User: The target is a LytTR family transcriptional regulator DNA-binding domain-containing protein from Bacteroidales, and the binder is an 87-residue minibinder.
Target sequence: MKKTGKIQYKHVIKRQKSVTLSTIKAQISKSIKETDRKRFAMIEDKERYACVEANEILYAEGDDKTAVVYVSEQRTFPLSVPIKKAIKQLMSLNKMVTISENCIVNANHISELGENYVVVNGKKLKLDQDRLKDIQNEVCIINIYINC
Starting binder sequence: GREEERRAFRKFFDASKALEARAKAGEDVRAEIAEVAALANELDRMRREGKGTQRVMRMVQGMLFIVADALYAADPALLEALLSHFN

Predicted structure:
């Protein structure tokens, strides 16, 4: 590691290469055979697009007209679509589970599970009782791996 | 000045969504593969010529990963066909 003569940050990983079709081809070729390969989601709102890796998604919530997708590093994507539409798109990703009709969370980011709530990124979210068993199954799988 | 790039990406995005859907449905997608590849090559050409952005190329990356997952699940040879069209 080279020192710059300034105060060192613990670790800053910079993106140093541009994205080209050639680098995409190489990344796909390498990644596609991996058993736990990264998955991506494309978030579209009107003519705006954002690409996020699935595990960066924390949770999404909304109503019959709008939705907000909350992503890592304090990014949010407010959408002019019903939350039900956003949930349908997100349900195809691994580890996405609904906690109510209007809220879906990434189980990988649940830090606390209560009888009627989950905590994701420090936010307490209401859990419908009929979803508790489904969430417990996801958390139990994670806990088994942690205890091994 | 970025209207050209936006139009090209929209064509690429729409073609890619259609390709993903048809591949998941088990349809013959060889023509759609060629179309998506041509549009991806056009966007990469725009980047090489200084007429494109890294923001768009990162979206192309994400969309191609999504398409690759669908093609590989349907038939690994379809993914190889897509990749073989990249310049």
The structures and the effects on binding discussed here are all computed, best read as reasonable guesses from a structure prediction model rather than measurements.

User: Start with R10K. In the parent, the binder's Arg10, on helix 1, forms a salt bridge with the target's Glu47. Is the R10K mutant worse at binding the target than the parent?

Expert: No, it is predicted to bind better, so Lys10 becomes part of the parent. Oddly, Lys10 only grazes the target's Glu47 and Tyr49, so the salt bridge is looser than before. Elsewhere, the binder's Gln54 gains a hydrogen bond to the target's Ser18, and its Phe65 now rests on the target's Lys38. Lysine keeps the positive charge near Glu47, but the contacts don't really explain the gain.

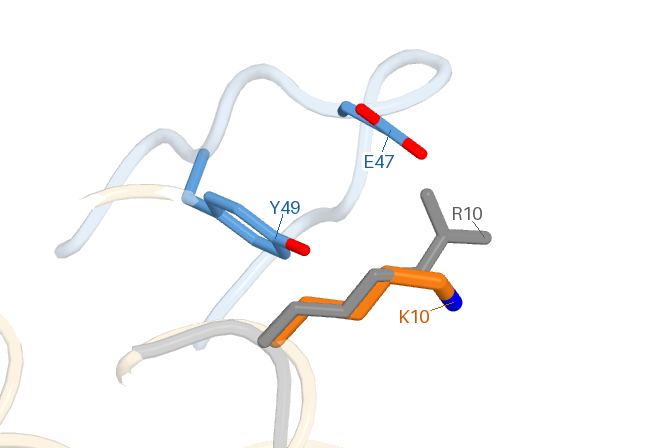
R10K close up, with the old side chain in gray, the new one in orange, and the target's Glu47 and Tyr49 in blue. Throughout, dashed lines are the polar contacts of just the one model drawn; the discussion ignores those that don't recur across predictions.

User: Next is F13Y, also on helix 1. The binder's Phe13 sits against the target's Met42, Glu44 and Tyr49. What happens to binding in this mutant?

Expert: It likely goes down, and by a lot, so the parent keeps Phe13. Tyr13 still reaches the same three target residues. What disappears lies elsewhere: the binder's Gln54 loses its hydrogen bond to the target's Ser18, Phe65 leaves Lys38, and Asp69 lets go of the target's Arg39. One plausible reason is that tyrosine brings a polar hydroxyl to a spot where the parent has a purely nonpolar ring.

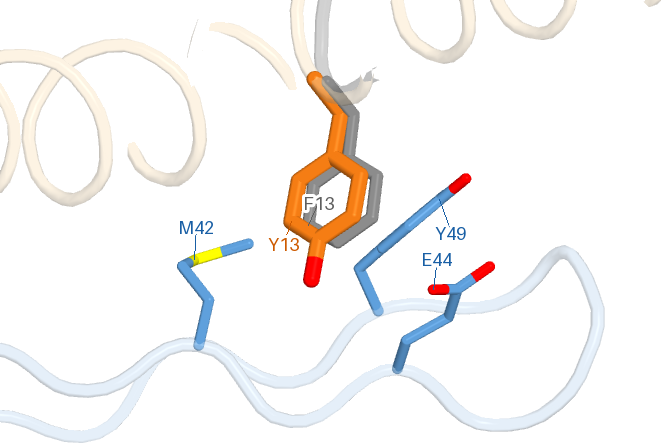
F13Y close up, with the target's Met42, Glu44 and Tyr49.

User: Now a double mutant, F13W/M59E. Phe13 has the contacts just described, and the binder's Met59, on helix 3, lies against the target's Tyr49. True or false: with F13W/M59E, the binder no longer binds the target as well as the parent.

Expert: True; it is predicted to bind far less well, and neither edit is kept. Neither Trp13 nor Glu59 holds a steady contact with the target. Glutamate puts a negative charge where a nonpolar side chain had been, which probably doesn't suit this surface. Still, the edits come together, so the drop can't be divided between them.

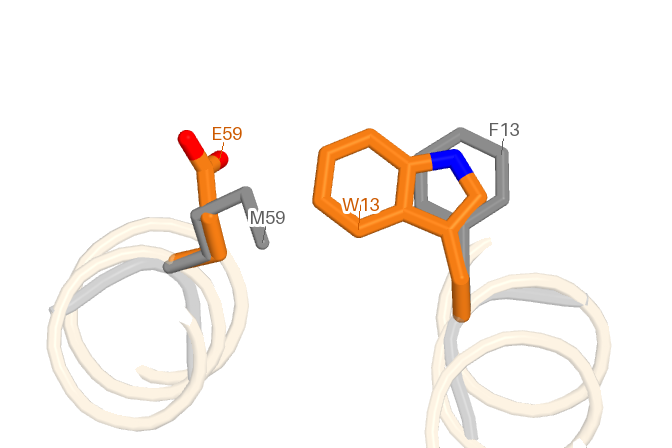
F13W/M59E close up, with the old binder laid onto the new pose and no target residue close enough to be drawn.

User: Consider L83I, on helix 4. The binder's Leu83 lies against the target's Lys25, and its backbone makes a hydrogen bond to that same residue. Would you expect L83I to help this binder engage the target?

Expert: No, it should hinder engagement, so Leu83 stays. Ile83 still rests on the target's Lys25, but the backbone hydrogen bond is gone from the model. Leucine and isoleucine are equally greasy and equal in size, so the difference is probably one of shape: isoleucine branches closer to the backbone.

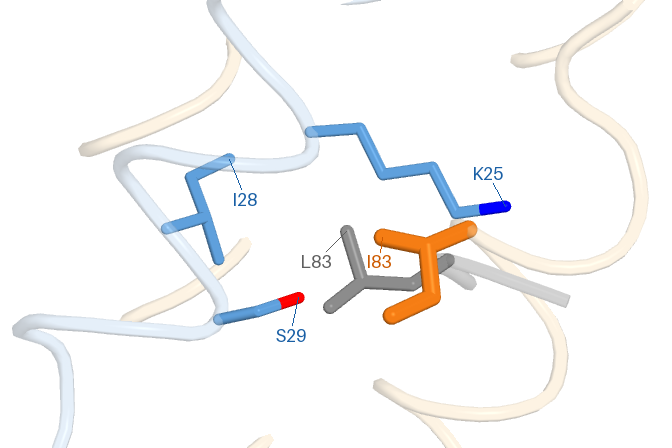
L83I close up, with the target's Lys25, Ile28 and Ser29.

User: What about L64I, on helix 3? The binder's Leu64 sits on the target's Ile24. Is the L64I mutant worth pursuing for binding?

Expert: No, it is predicted to bind much worse, and the parent is unchanged. Ile64 keeps the contact with the target's Ile24, so nothing at the position itself accounts for so large a drop. Two contacts vanish elsewhere: the hydrogen bond from the binder's Gln54 to the target's Ser18, and the binder's Tyr72 against the target's Ile32. Those losses may contribute, but how the edit causes them is unclear.

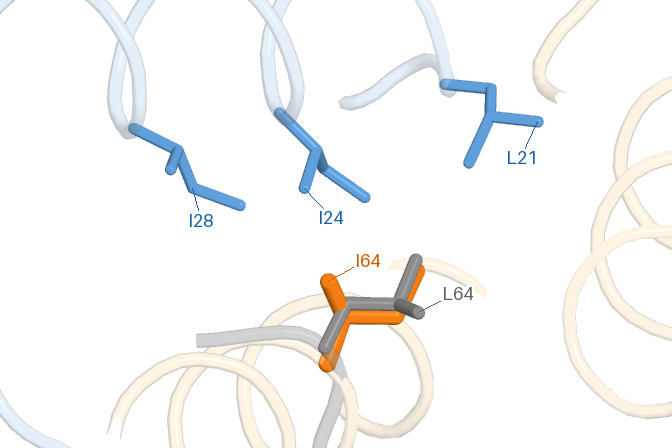
L64I close up, with the target's Leu21, Ile24 and Ile28.

User: Then R58L/Y72S, both on helix 3. The binder's Arg58 is only marginally in touch with the target's Val19 and Cys51, while Tyr72 lies against the target's Ile32. Does the R58L/Y72S mutant enhance binding of the binder to the target?

Expert: No, it is predicted to reduce binding, so both original residues remain. Leu58 settles onto the target's Val19, and Ser72 still meets Ile32. However, the binder's Gln61 loses its hydrogen bond to the target's Gln27, and Phe65 no longer reaches Lys38. Serine offers far less nonpolar surface to Ile32 than tyrosine does, which may outweigh anything Leu58 adds, though the pair doesn't let us test that.

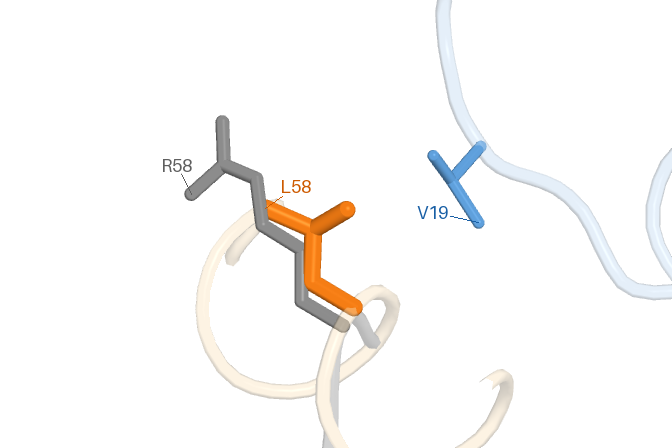
The R58L edit close up, with the target's Val19.

User: Try R47K/Y72E. The binder's Arg47, on helix 2, rests on the target's Thr20, and Tyr72 again sits on the target's Ile32. Is the R47K/Y72E mutant worse at binding the target than the parent?

Expert: Yes, it is predicted to be far worse, and neither edit carries forward. Lys47 loses steady contact with the target. Glu72 stays near Ile32 and forms a salt bridge with the target's Arg37, and the binder's Lys17 forms another with the target's Glu44. Even so, Gln54 swaps its bond to Ser18 for one to the backbone of the target's Lys17, and the binder's Leu79 leaves Ile28. The new charge pairs evidently don't make up for what is lost; replacing an aromatic ring with a charged group beside Ile32 may be part of that.

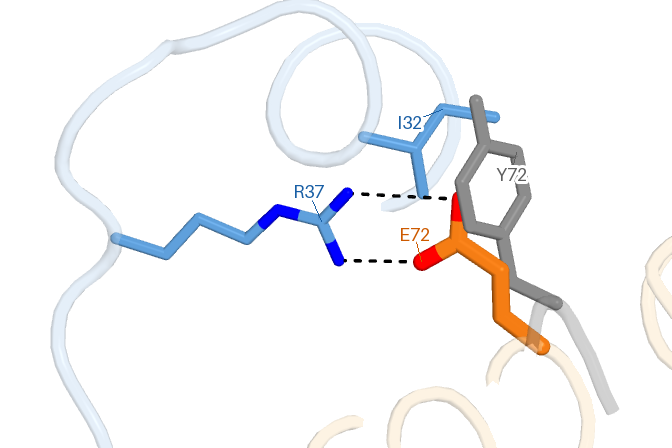
The Y72E edit close up, with the target's Ile32 and Arg37.

User: Now I66L, on helix 3. The binder's Ile66 lies against the target's Phe40 and Ala41, on a strand. What happens to binding in the I66L mutant?

Expert: It likely drops sharply, so Ile66 stays. Leu66 makes only marginal contact with the target's Phe40 and Met42. The binder's Gln61 moves onto Phe40, while Phe65 loses Lys38. Since the two side chains match in size and greasiness, shape is the likely culprit, with leucine's fitting this strand less well.

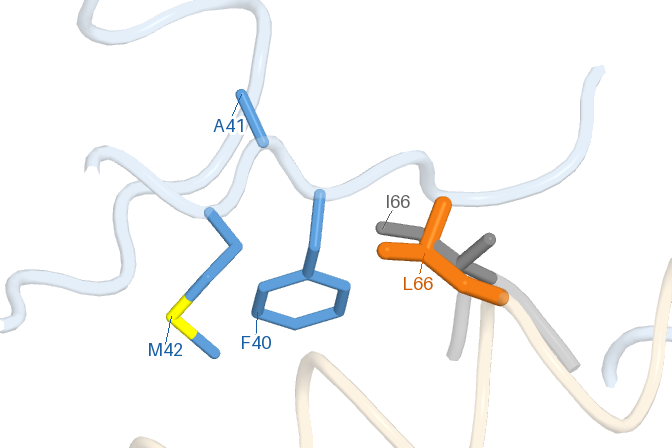
I66L close up, with the target's Phe40, Ala41 and Met42.

User: Next, A40F on helix 2. The binder's Ala40 touches the target's Leu21. True or false: with A40F, the binder no longer binds the target as well as the parent.

Expert: True, it is predicted to bind much less well, and Ala40 is retained. Phe40 actually covers more of the target, reaching both Leu21 and Ile24, and the binder's Lys17 pairs with the target's Glu44. But Gln54 loses Ser18, the binder's Met57 loses Thr20, and Phe65 loses Lys38. Phenylalanine is much larger than alanine, so it is probably too bulky here, gaining local contact at the expense of contacts elsewhere.

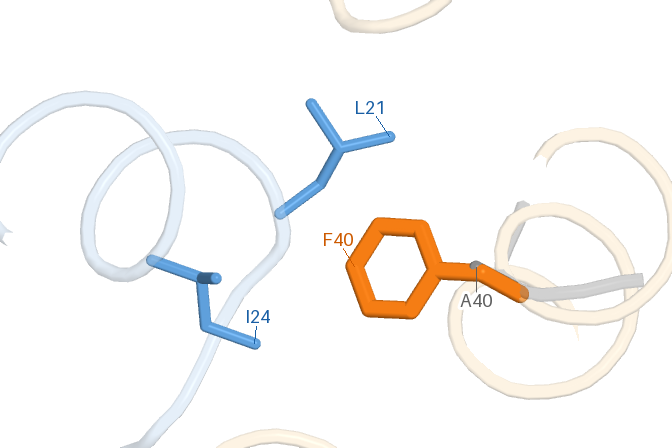
A40F close up, with the target's Leu21 and Ile24.

User: Take M59L/L64A, both on helix 3. In the parent, Met59 rests on the target's Tyr49, and Leu64 on the target's Ile24. Would you expect M59L/L64A to help this binder engage the target?

Expert: Yes, it should help, so the parent now carries Leu59 and Ala64 as well as Lys10. Leu59 spreads over the target's Met42, Tyr49 and Ala50, whereas Ala64 has only slight contact with Ile24 and Ile28. Phe65 loses Lys38 along the way. Nonpolar leucine suits its nonpolar neighbors Met42 and Ala50, a likely source of the gain, but the edits arrive together and their shares can't be separated.

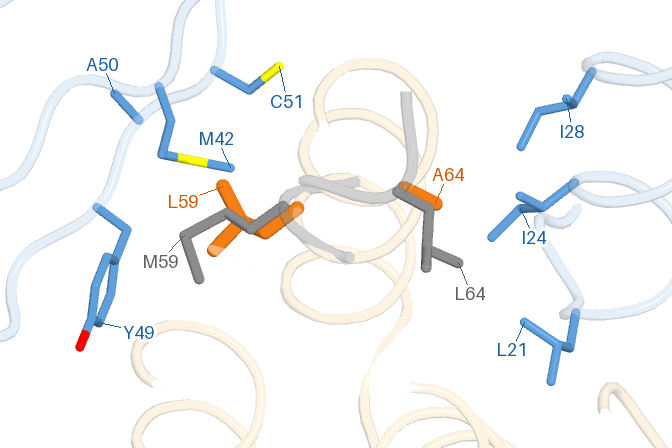
M59L/L64A close up, with the target's Leu21, Ile24, Ile28, Met42, Tyr49, Ala50 and Cys51.

User: From that parent, consider Q61R/D69N on helix 3. The binder's Gln61 lies on the target's Val19 and Ile24 and hydrogen-bonds to Gln27. Asp69 forms salt bridges with the target's Arg37 and Arg39. Is the Q61R/D69N mutant worth pursuing for binding?

Expert: No, it is predicted to bind worse, and the parent stands. Arg61 still covers Val19 and Ile24 but gives up the bond to Gln27. Asn69 replaces both salt bridges with a hydrogen bond to the backbone of the target's Lys38. A few contacts appear around the binder's Leu59 and Phe65, without rescuing the prediction. Asparagine is neutral and can't pair with arginine's charge, a likely part of the loss, though Arg61 may share the blame.

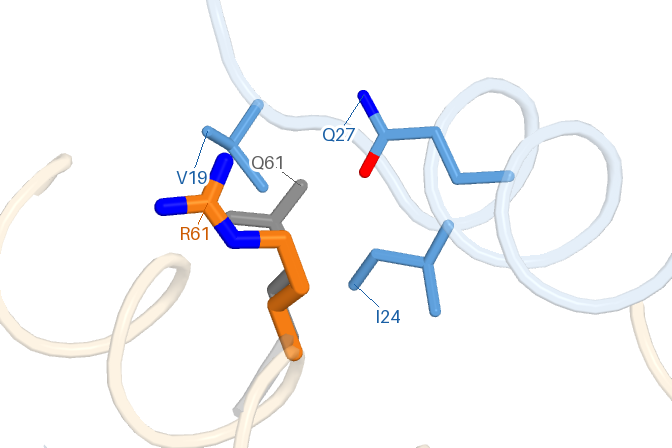
The Q61R edit close up, with the target's Val19, Ile24 and Gln27.

User: Then D69E alone, which keeps the negative charge. Asp69 has the same two salt bridges, to the target's Arg37 and Arg39. Does the D69E mutant enhance binding of the binder to the target?

Expert: No, it is predicted to reduce binding, and Asp69 stays. Glu69 holds on to the target's Arg39 but loses Arg37. The charge is the same, so the longer side chain is the probable reason: it seems less able to serve both arginines at once.

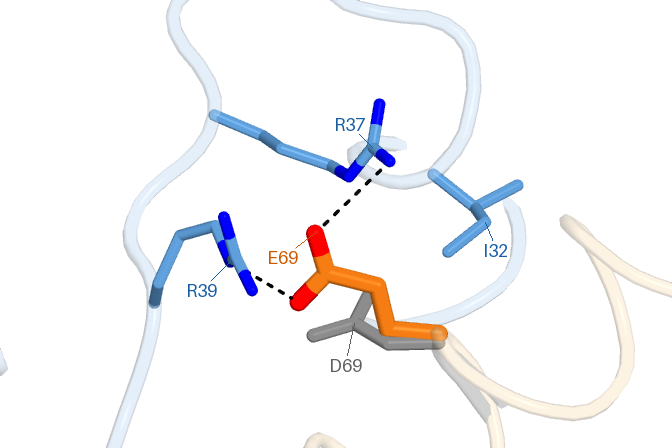
D69E close up, with the target's Ile32, Arg37 and Arg39.

User: Back to position 66, with I66K. In the current parent, Ile66 lies against the target's Phe40, Ala41 and Met42. Is the I66K mutant worse at binding the target than the parent?

Expert: Yes, it is predicted to be far worse, so the edit is dropped. Lys66 has no steady contact with the target, and the whole binder shifts in the model. The binder's Phe9 comes away from the target's Tyr49, and Phe13 from Met42 and Glu44. A charged lysine is probably a poor match for such a nonpolar patch.

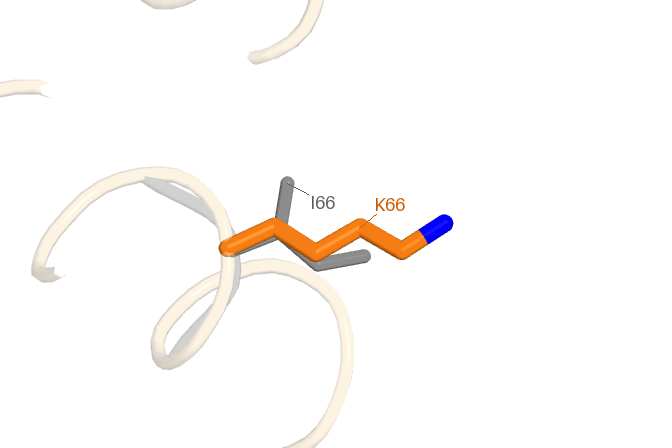
I66K close up, with the old binder laid onto the new pose and no target residue close enough to be drawn.

User: Now M63R/F65H, again on helix 3. The binder's Met63 rests on the target's Met42, and Phe65 on the target's Gln27, Ile28 and Phe40. What happens to binding in this mutant?

Expert: It likely goes down a great deal, and the parent keeps Met63 and Phe65. Arg63 only skims Met42, while His65 still meets all three of its neighbors. The binder's Lys17 gains a salt bridge with the target's Glu44, which doesn't compensate. Both edits put more polar side chains against largely nonpolar neighbors, a plausible cause, but which one matters more is unknown.

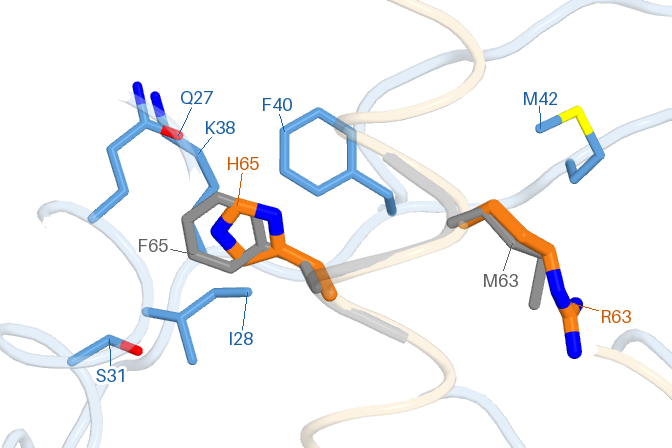
M63R/F65H close up, with the target's Gln27, Ile28, Ser31, Lys38, Phe40 and Met42.

User: Consider L59I/L79W. Leu59 covers the target's Met42, Tyr49 and Ala50; Leu79, on helix 4, lies against the target's Ile28 and Ile32. True or false: with L59I/L79W, the binder no longer binds the target as well as the parent.

Expert: True; the prediction is for much weaker binding, and both leucines stay. Ile59 keeps all three contacts, and Trp79 keeps both of its own and adds Ser29. The binder's Leu83 also reaches Ser29, and Lys17 pairs with Glu44. On contacts alone this looks like an improvement, so they don't explain the result. Tryptophan's bulk may be a problem, but that is only a guess.

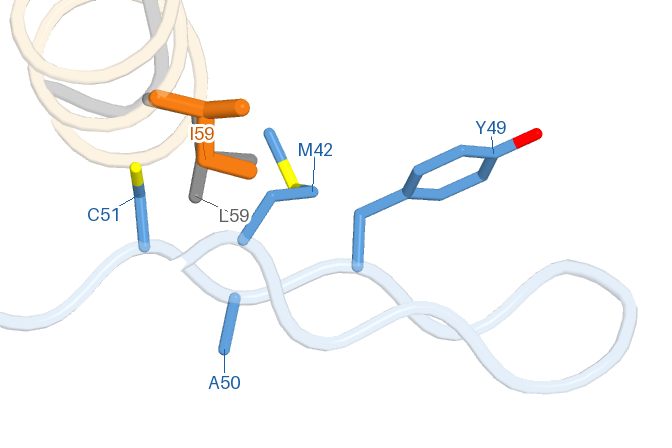
The L59I edit close up, with the target's Met42, Tyr49, Ala50 and Cys51.

User: What about I66L/F86Y? Ile66 still sits on the target's Phe40, Ala41 and Met42, and the binder's Phe86, in a loop near the end of the chain, on Leu21 and Lys25. Would you expect I66L/F86Y to help this binder engage the target?

Expert: No, it should hinder engagement severely, so neither edit is adopted. Leu66 keeps only Phe40, losing Ala41 and Met42, while Tyr86 holds both of its contacts. I66L alone is also predicted to be far worse in the earlier parent, so leucine's shape at 66 is a likely contributor here. The effect of F86Y remains unknown.

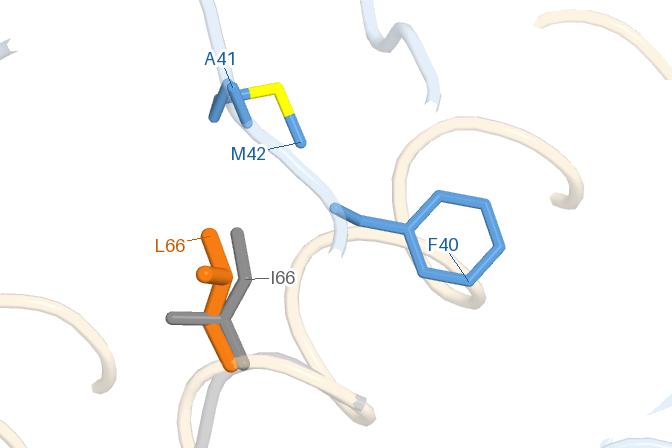
The I66L edit close up, with the target's Phe40, Ala41 and Met42.

User: And F9L, on helix 1? The binder's Phe9 lies against the target's Tyr49. Is the F9L mutant worth pursuing for binding?

Expert: No, it is predicted to bind far worse, and Phe9 is kept. Leu9 still touches Tyr49, and the binder's Lys17 gains its salt bridge with Glu44, but Phe13 loses contact with Glu44. Leucine lacks the aromatic ring that phenylalanine offers to Tyr49, which is probably what hurts.

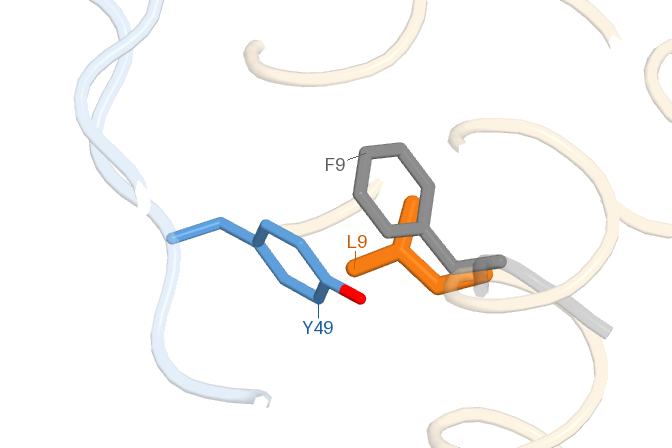
F9L close up, with the target's Tyr49.

User: Which design is the best overall, then?

Expert: The last parent, which differs from the start by R10K, M59L and L64A. It is predicted to bind far better than the starting design, and its modelled interface is confident.
Final binder sequence: GREEERRAFKKFFDASKALEARAKAGEDVRAEIAEVAALANELDRMRREGKGTQRVMRLVQGMAFIVADALYAADPALLEALLSHFN

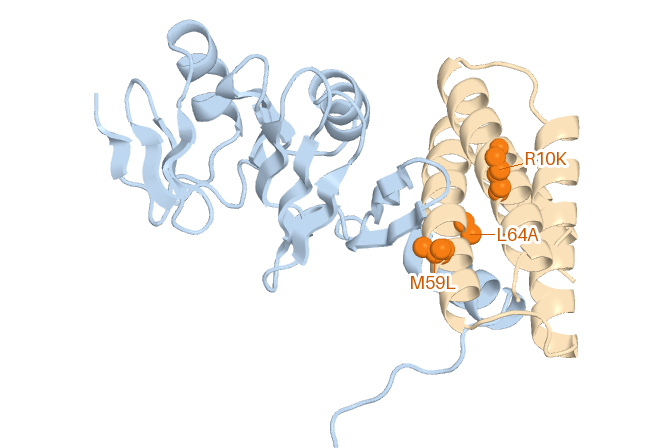
The whole final complex, with the target in pale blue, the binder in pale orange, and the side chains that differ from the start as orange spheres.

User: What does this target want from a binder?

Expert: The predictions favor a mostly nonpolar helical surface, closely shaped to the target, with a few well-placed polar contacts. Against the target's strands, they favor phenylalanine at 9 and 13, leucine at 59 and isoleucine at 66. Position 66 is especially strict: both leucine and lysine are predicted to cost a lot. At 13, even an added hydroxyl does.

Against the target's helices, alanine suits position 40, where phenylalanine looks too large, and leucine suits 83. Position 64 tolerates alanine alongside Leu59, yet isoleucine there scores poorly for reasons the contacts don't show. Tyr72, Met63, Phe65 and Leu79 also look worth keeping, but their replacements are only seen in pairs, so that advice is tentative.

Among the polar positions, Asp69 is favored for reaching both Arg37 and Arg39; glutamate is predicted to be worse, as is asparagine when paired with Q61R. Lysine is preferred over arginine at 10, even with a looser hold on Glu47. Gln61, which bonds to Gln27, is best left alone, again on paired evidence.

What to avoid is charge on the nonpolar patch, extra bulk at 40, and the assumption that similar side chains are interchangeable. Nor should contacts simply be tallied: the salt bridge between the binder's Lys17 and the target's Glu44 appears in several mutants predicted to bind far worse.